# Tuning a minibinder against a DJ-1/PfpI domain protein

An exposed aspartate on a short helix stands out at this site, with more acidic residues in the loop beside it and a glutamine-rich helix nearby. The target is a DJ-1/PfpI domain-containing protein from Terasakiispira papahanaumokuakeensis, and the binder was a 65-residue miniprotein. All structures and binding effects here are model predictions, not experimental findings.

Target sequence: MQAEVLLLIANGSEDLESVTIIDVLRRANIPLLLTSIEDNVQVTCARGTRIEADICLDALDDAAQYPMLVLPGGVEGAERLAASVQVQQRVKYQVSTGRVLAAICAAPALVLGEKGFLSGKAATCYPRFAERLGVPWQNAAVVEDGALITAQGPGSALAFALTLVTRLRDHYEAERIASEMLVSWP

Starting binder: RSLTREEFRELFALVFVAEASKTSSLSAAEILATPEFERAFERAHREYVERKERRRRASGGSANV

Modelled complex:
């Protein structure tokens, strides 16, 4: 099955956000490529969780396109994502082709807003980074504006991930998964 | 496929200007005109080419899937 989601993780990525996105998307049977931006597939998250990614970003065809790109938070993780030329290339592909671009916590501000990719969009991020978002900050756990999906932080990770399921499948599938996970949705 | 030198330069400029703007009042155009930008770009592009080649050799060009 061709991957539908490219999830980029870095050293310092937020543990809860990363694992929640992985778990929820896999429950939906959405093909996910868990991709390290580091030199190897081993990633150490912000709180010490060690994750083995499927592949390194350097090993991917730089022209390959994915229906959805997902960027987790974690201040250090988001900083590493923001500094990567190859990550910026992936973001540019999503923006220019109208494909789904999703980011949570620090990532909407540090990876997207500071690079001007959010022009004209409503978005959210972790509140401390609101002034670095570059567009009106929305005070909601998850914000959708066209192909852009943003969320505030770890406490929003489930709602964020279920929103991704809704976008790639439908609301019924997201409700089914929320029920399995014993979570109220919406 | 790998990014062309020109594609890489454009994307690197975004990253470089965003970082430089945190400590400088220079415009994007002024930042991109500096010798510092040219040196940083050349170094970053060389490293990128080396990383892509290393990954190609590590996957074995003819390696098993």
């Amino acid at each position: 099955m061709q991957a539908e989601v490219l999830l980029l993780i870095a050293n310092g990525s937020e543990d809860l956000e990363s694992v929640t996105i992985i778990d929820v998307l896999r429950r939906a049977n959405i093909p996910l490529l868990l991709t390290s931006i580091e030199d190897n597939v081993q990633v150490t998250c912000a709180r010490g969780t060690r994750i083995e990614a499927d592949i390194c970003l350097d090993a991917l065809d730089d022209a390959a396109q994915y229906p959805m790109l997902v960027l987790p938070g974690g201040v250090e993780g988001a900083e590493r994502l923001a500094a990567s030329v190859q990550v910026q290339q992936r973001v540019k592909y999503q923006v220019s082709t109208g494909r789904v671009l999703a980011a949570i916590c620090a990532a909407p501000a540090l990876v997207l807003g500071e690079k001007g990719f959010l022009s004209g969009k409503a978005a959210t991020c972790y509140p401390r980074f609101a002034e670095r978002l570059g567009v009106p900050w929305q005070n909601a756990a998850v914000v959708e504006d066209g192909a852009l999906i943003t969320a505030q932080g770890p406490g929003s990770a489930l709602a964020f991930a279920l929103t991704l399921v809704t976008r790639l499948r439908d609301h019924y599938e997201a409700e089914r998964i929320a029920s399995e996970m014993l979570v109220s949705w919406p | 496929r790998s990014l062309t030198r020109e594609e890489f330069r454009e994307l690197f400029a975004l990253v470089f200007v965003a970082e430089a703007s945190k400590t400088s009042s220079l415009s994007a155009a002024e930042i991109l005109a500096t010798p510092e930008f040219e040196r940083a770009f050349e170094r970053a592009h060389r490293e990128y080419v080396e990383r892509k080649e290393r990954r190609r050799r590590a996957s074995g060009g003819s390696a098993n899937v």

Each round mutated the parent sequence, meaning the best binder up to that point, and was compared with it.

## 1. R51K/R55Y

In the binder's third helix, R51 formed a salt bridge with target D58. R55 hydrogen-bonded to the backbone of target D39 and lay against C56, D58 and A59. With R51K/R55Y, binding was expected to decrease relative to the parent sequence.

K51 paired with target D39 and D58, while Y55 kept only the packing on D58 and A59. Lysine's narrower hydrogen-bonding options or tyrosine's bulk could have been responsible.

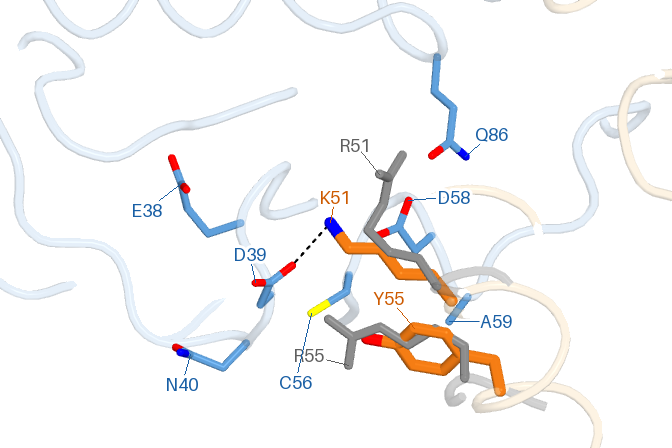
R51K/R55Y near target D39, D58 and A59, with old side chains gray, new ones orange and target residues blue. Throughout, dashed lines are the polar contacts of just the one model drawn; the text follows the consensus of the predictions, so the two can differ.

## 2. R55V

Binder R55, with its reach to target D39 and C56 as well as D58 and A59, was now changed alone. Carrying R55V, the binder was predicted to bind more strongly, and this became the parent sequence.

V55 touched only target D58 and A59, so the hydrogen bond to D39 appeared dispensable. A compact nonpolar group may cover this patch at less cost than a flexible arginine.

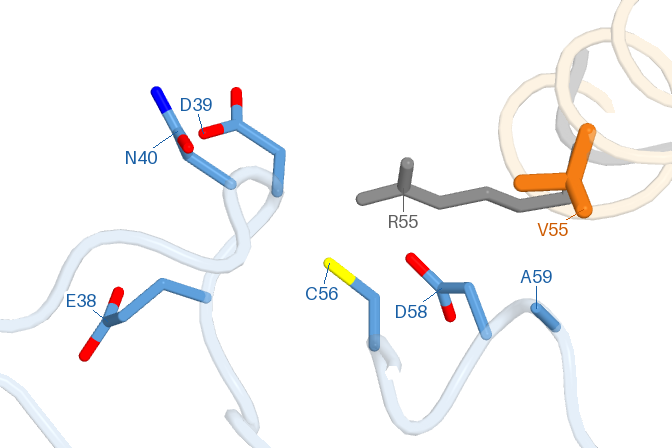
R55V beside target D39, C56, D58 and A59.

## 3. V15S

V15, in the binder's first helix, sat against target A83, V85 and Q88. The predicted consequence of V15S was weakened binding.

S15 hydrogen-bonded to target Q88 and K115, but the valine's packing vanished, as did that of binder L14 and A18 around target K115 and F117. Exposed hydrogen bonds probably made a poor trade for nonpolar contact.

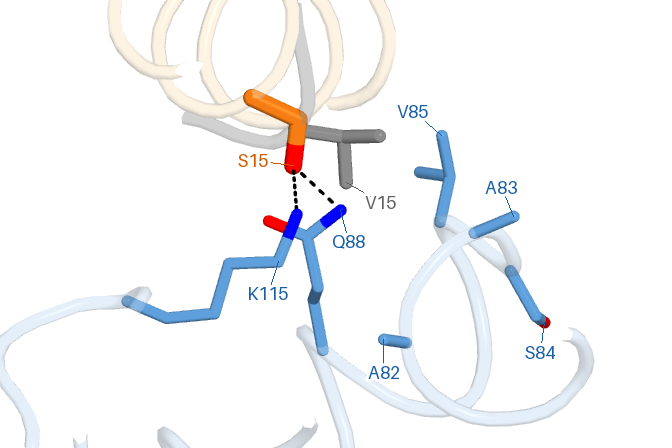
V15S among target A83, V85, Q88 and K115.

## 4. V15F/Y48W

Binder V15 covered target A83, V85 and Q88, while Y48, in the third helix, hydrogen-bonded to target D62 and leaned on Q86. For V15F/Y48W, computed affinity fell far below that of the parent sequence.

No reliable complex emerged. Phenylalanine may have crowded the valine's spot, and tryptophan lacks tyrosine's hydroxyl, but their effects could not be separated.

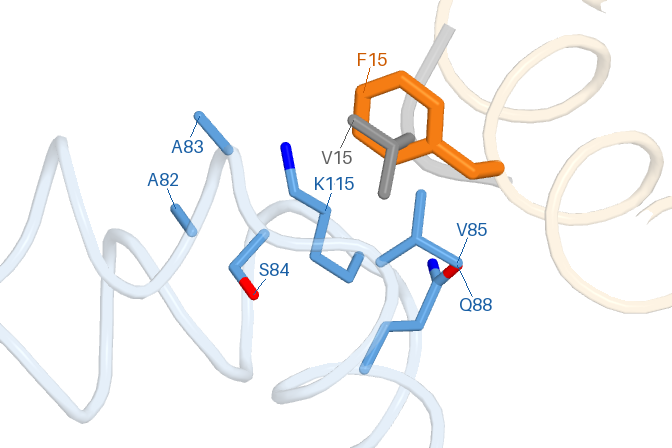
V15F near target A83, V85 and Q88.

## 5. L3H/V55W

L3, in the binder's N-terminal loop, rested on target D62 and Q89, and V55 on target D58 and A59. Once L3H/V55W was introduced, binding was expected to drop sharply.

The binder could not be placed with confidence. A polar ring at position 3 or a very large one at 55 might have disrupted the fit.

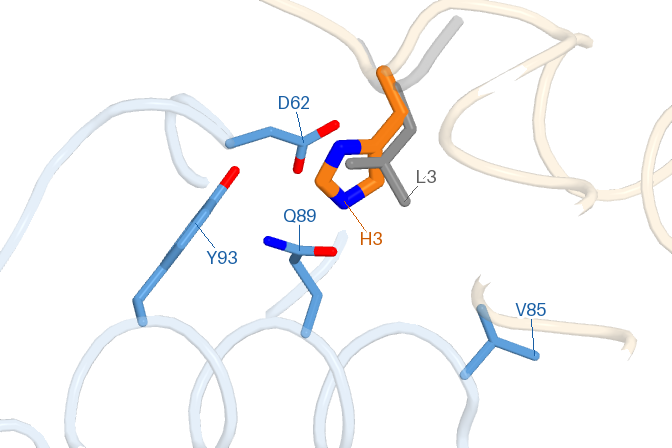
L3H near target D62 and Q89.

## 6. R51S/K52L

In the parent sequence, binder R51 lay against target D58, formed a salt bridge with it and hydrogen-bonded to Q86. Binder K52 also touched D58, bonded to the target backbone at D58 and L60, and paired with D62. Carrying R51S/K52L, the binder had a far weaker predicted interaction.

Its position on the target was uncertain. Removing both positive charges from this acidic patch was the likely cause.

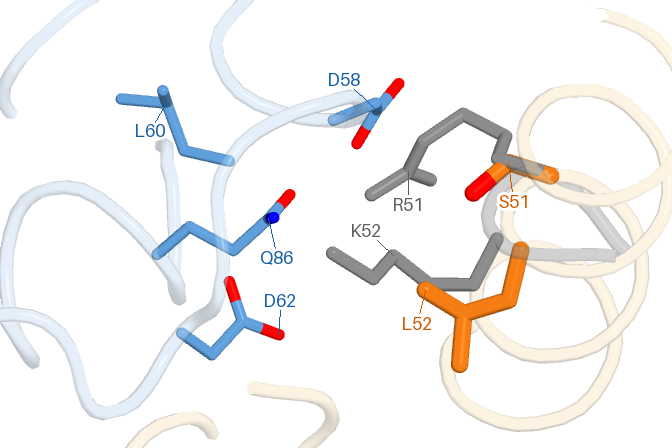
R51S/K52L laid onto the earlier design's pose, near target D58, L60, D62 and Q86.

## 7. R51S

This round replaced only R51, the binder's link to both target D58 and Q86. The modelled consequence of R51S was greatly weakened binding.

S51 hydrogen-bonded to target D58 but offered no charge and did not reach Q86. Binder L3 gained a backbone hydrogen bond to target D62, while V15 lost target Q88 and K22 lost its salt bridge to target E114. R51S alone thus sufficed for a large loss, leaving the cost of K52L unknown.

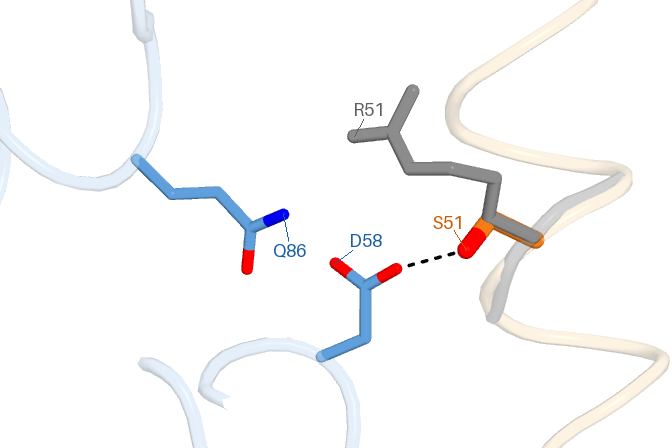
R51S beside target D58 and Q86.

## 8. F8V/V55W

F8, in the binder's first helix, lay on target V85, and V55 on target D58 and A59. The F8V/V55W variant had much lower predicted affinity than the parent sequence.

V8 only grazed target V85, and W55 found no partners beyond the valine's. Binder R51 gained a bond to the backbone of target I37, but L14 and V15 lost packing. Loosening of the first helix seemed plausible, though either mutation could have caused it.

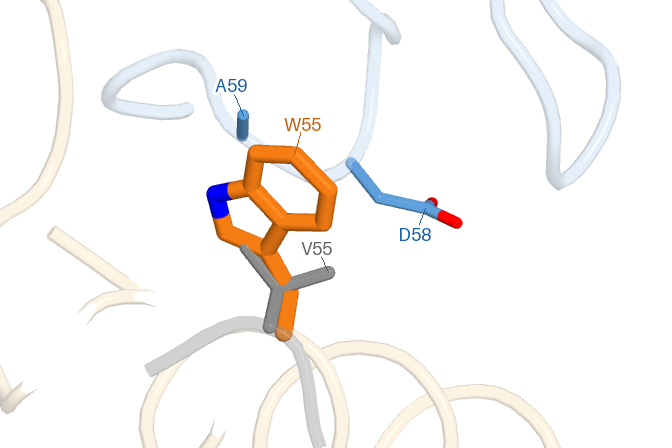
V55W over target D58 and A59.

## 9. L3F/F8G

Binder L3 touched target D62 and Q89, and F8 covered target V85. With L3F/F8G, binding was expected to decrease steeply.

There was no dependable bound structure. Glycine removes the ring and tends to destabilize helices, although the larger residue at position 3 may also have contributed.

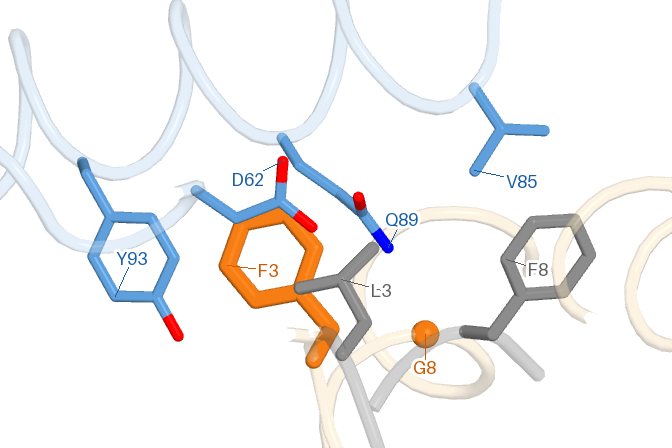
L3F/F8G near target D62, V85 and Q89.

## 10. L3I/F8Y

The same binder residues were changed again, L3 against target D62 and Q89 and F8 against target V85. Carrying L3I/F8Y, the binder was predicted to roughly match the parent sequence, which was retained.

I3 kept the leucine's partners, added target Q86 and made a backbone hydrogen bond to D62. Y8 still covered target V85. Similar side chains apparently did similar jobs, even though binder V15 lost some packing and K22 lost its salt bridge.

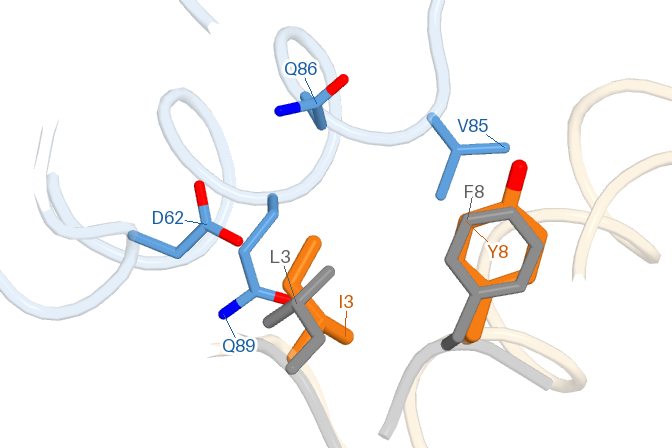
L3I/F8Y against target D62, V85, Q86 and Q89.

## 11. V55E

Binder V55 sat directly against target D58 and A59. The predicted consequence of V55E was much weaker binding.

No convincing placement was found. Glutamate was probably repelled by target D58, with the acidic E38 and D39 also close by.

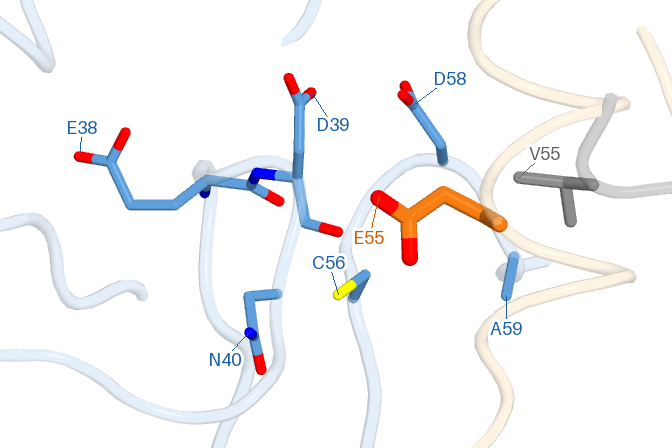
V55E near target E38, D39, D58 and A59.

## 12. E10G/Y48W

Binder E10, in the first helix, made only marginal contact with target K92. Y48 hydrogen-bonded to target D62 and leaned on Q86. For E10G/Y48W, modelled affinity was far lower.

G10 had no lasting contact, and W48 kept target Q86 but lost D62. Binder R51 also lost its bond to Q86, and a new salt bridge from binder R54 to target D39 evidently did not compensate. Both variants containing Y48W fared badly, suggesting that the hydroxyl mattered, but neither isolated it.

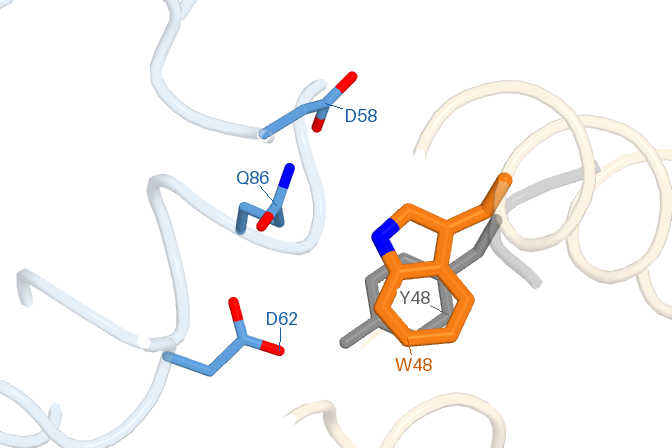
Y48W beside target D58, D62 and Q86.

## 13. R51Y

Binder R51 supplied the salt bridge to target D58 and a hydrogen bond to Q86. Once R51Y was made, binding was expected to fall far below that of the parent sequence.

The predicted arrangement was unreliable. Together with R51S, this suggested that size and a hydroxyl could not replace the positive charge.

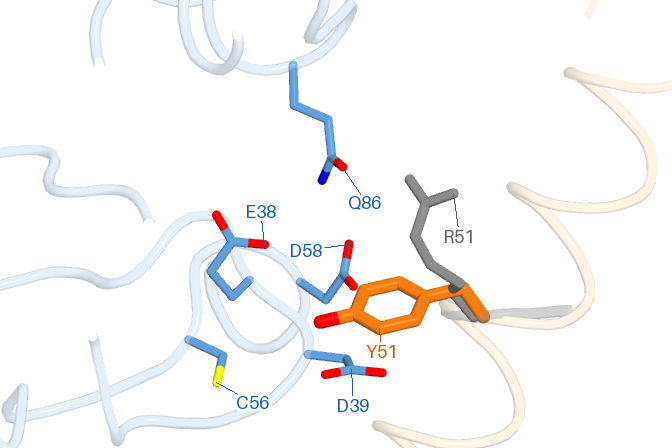
R51Y laid onto the earlier design's pose, near target D39, D58 and Q86.

## 14. V15I/A63W

Binder V15 contacted target A83, V85 and Q88, whereas A63, in the binder's C-terminal tail, had no consistent partner. Carrying V15I/A63W, the binder formed a stronger predicted interaction and became the parent sequence.

I15 kept the same partners, and W63 made no stable contact. Isoleucine's extra carbon may have filled the space better, but the contacts did not show which mutation helped.

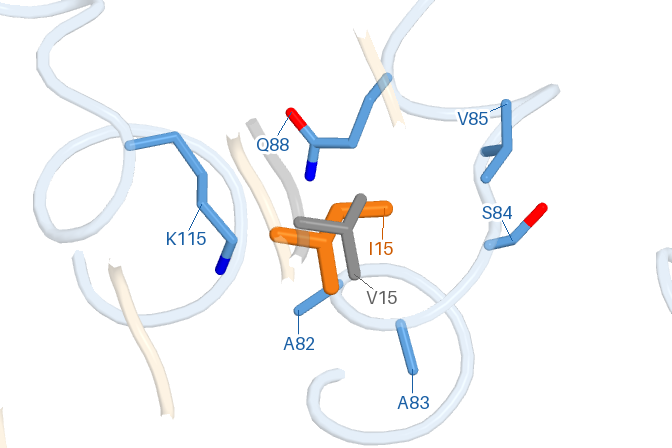
V15I against target A83, V85 and Q88.

## 15. R51S

In the new parent sequence, binder R51 still engaged target D58 and Q86. The computed consequence of R51S was again greatly weakened binding.

S51 kept just a hydrogen bond to target D58. Binder I15 picked up target K115, which apparently could not make up for the missing salt bridge and reach to Q86.

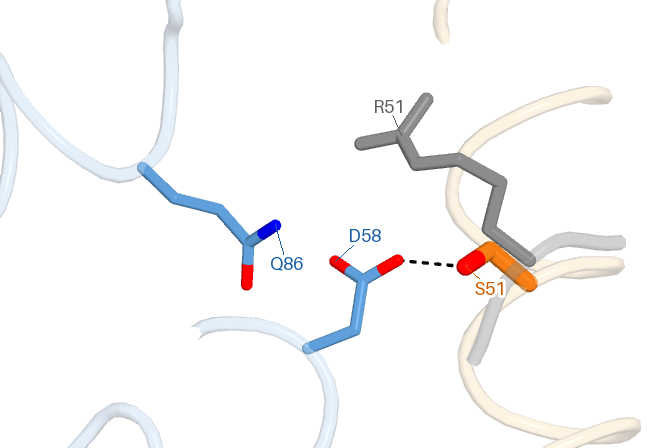
R51S near target D58 and Q86.

## 16. L3Q/V65M

Binder L3 rested on target D62 and Q89, while the terminal V65 had no regular contact. The L3Q/V65M variant showed a large drop in predicted affinity.

Q3 kept that packing and added hydrogen bonds to both residues, and M65 stayed unengaged. Elsewhere, binder L14, K22 and R51 lost their links to target F117, E114 and Q86, respectively. Position 3 may prefer a nonpolar residue, though the local contacts did not explain the loss.

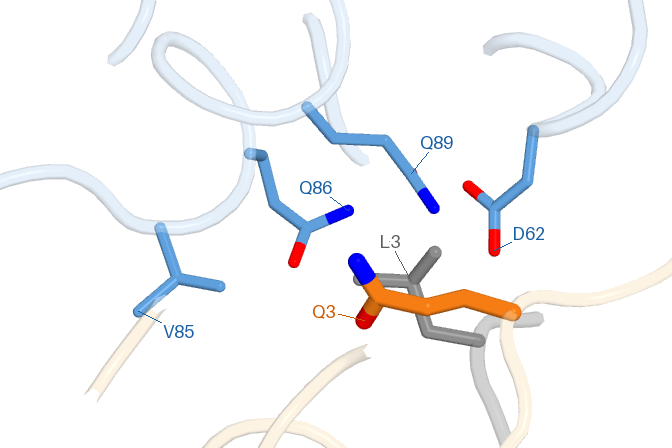
L3Q beside target D62 and Q89.

## 17. L11G/N64I

L11, in the binder's first helix, lay against target V85, Q88 and Q89, and N64 in the tail had no persistent contact. With L11G/N64I, binding was expected to increase, and the variant replaced the parent sequence.

Binder I64 settled on target I55, A59 and L60, with backbone-to-backbone hydrogen bonds to A59 and D61. The backbones of binder G11 and E7 bonded to target Q89, and E7 also bonded to Y93. Binder L14 lost target K115, and K22 lost its salt bridge. The tail may have supplied a new anchor while glycine let the helix approach more closely, but neither mutation was tested alone.

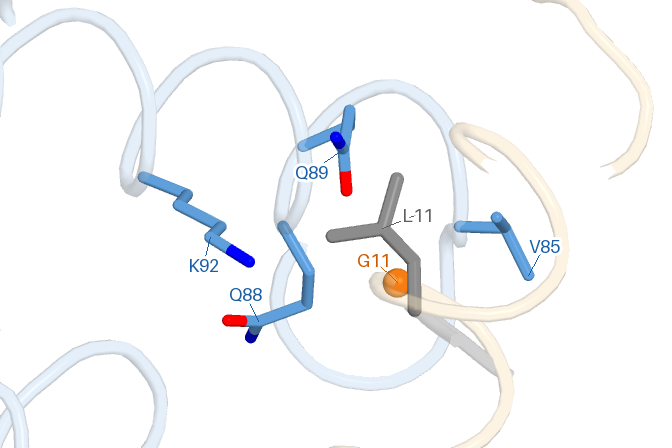
L11G near target V85, Q88, Q89 and K92.

## The resulting design

The best design carried L11G/V15I/R55V/A63W/N64I. It was predicted to bind far better than the start, with a confidently modelled interface in which binder W63 now also lay against target A59, L60 and D61.

Final binder: RSLTREEFREGFALIFVAEASKTSSLSAAEILATPEFERAFERAHREYVERKERVRRASGGSWIV

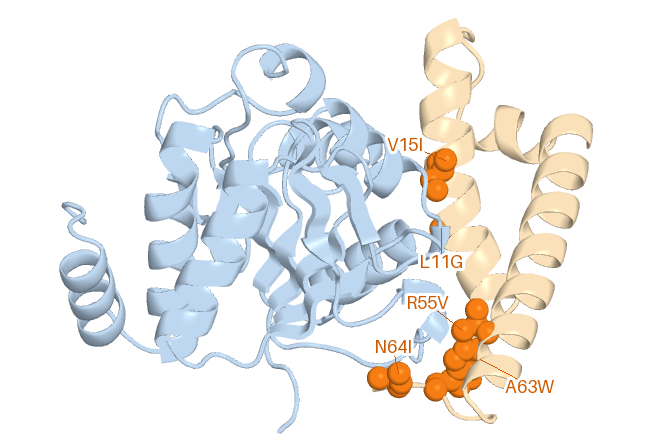
The final complex, with the target pale blue, the binder pale orange and side chains that differ from the start as orange spheres.

## What this target wants

At the acidic patch, the predictions favored arginine at binder position 51, spanning target D58 and Q86, and a compact nonpolar residue at 55. Binder K52 and Y48 both engaged target D62 and looked worth keeping, although neither was changed alone.

Around target V85, they favored an aromatic residue at binder position 8 and a branched aliphatic one at 15, with leucine or isoleucine at 3 against target Q89. Glycine at 11 and a hydrophobic tail at 63 and 64 belonged to the best design, though each arrived with another mutation.

The clearest predicted liabilities were an uncharged residue at 51, an acid at 55 and serine at 15. Large rings at 15 or 55, a polar residue at 3 and a small one at 8 also looked unfavorable, on the weaker evidence of paired mutations.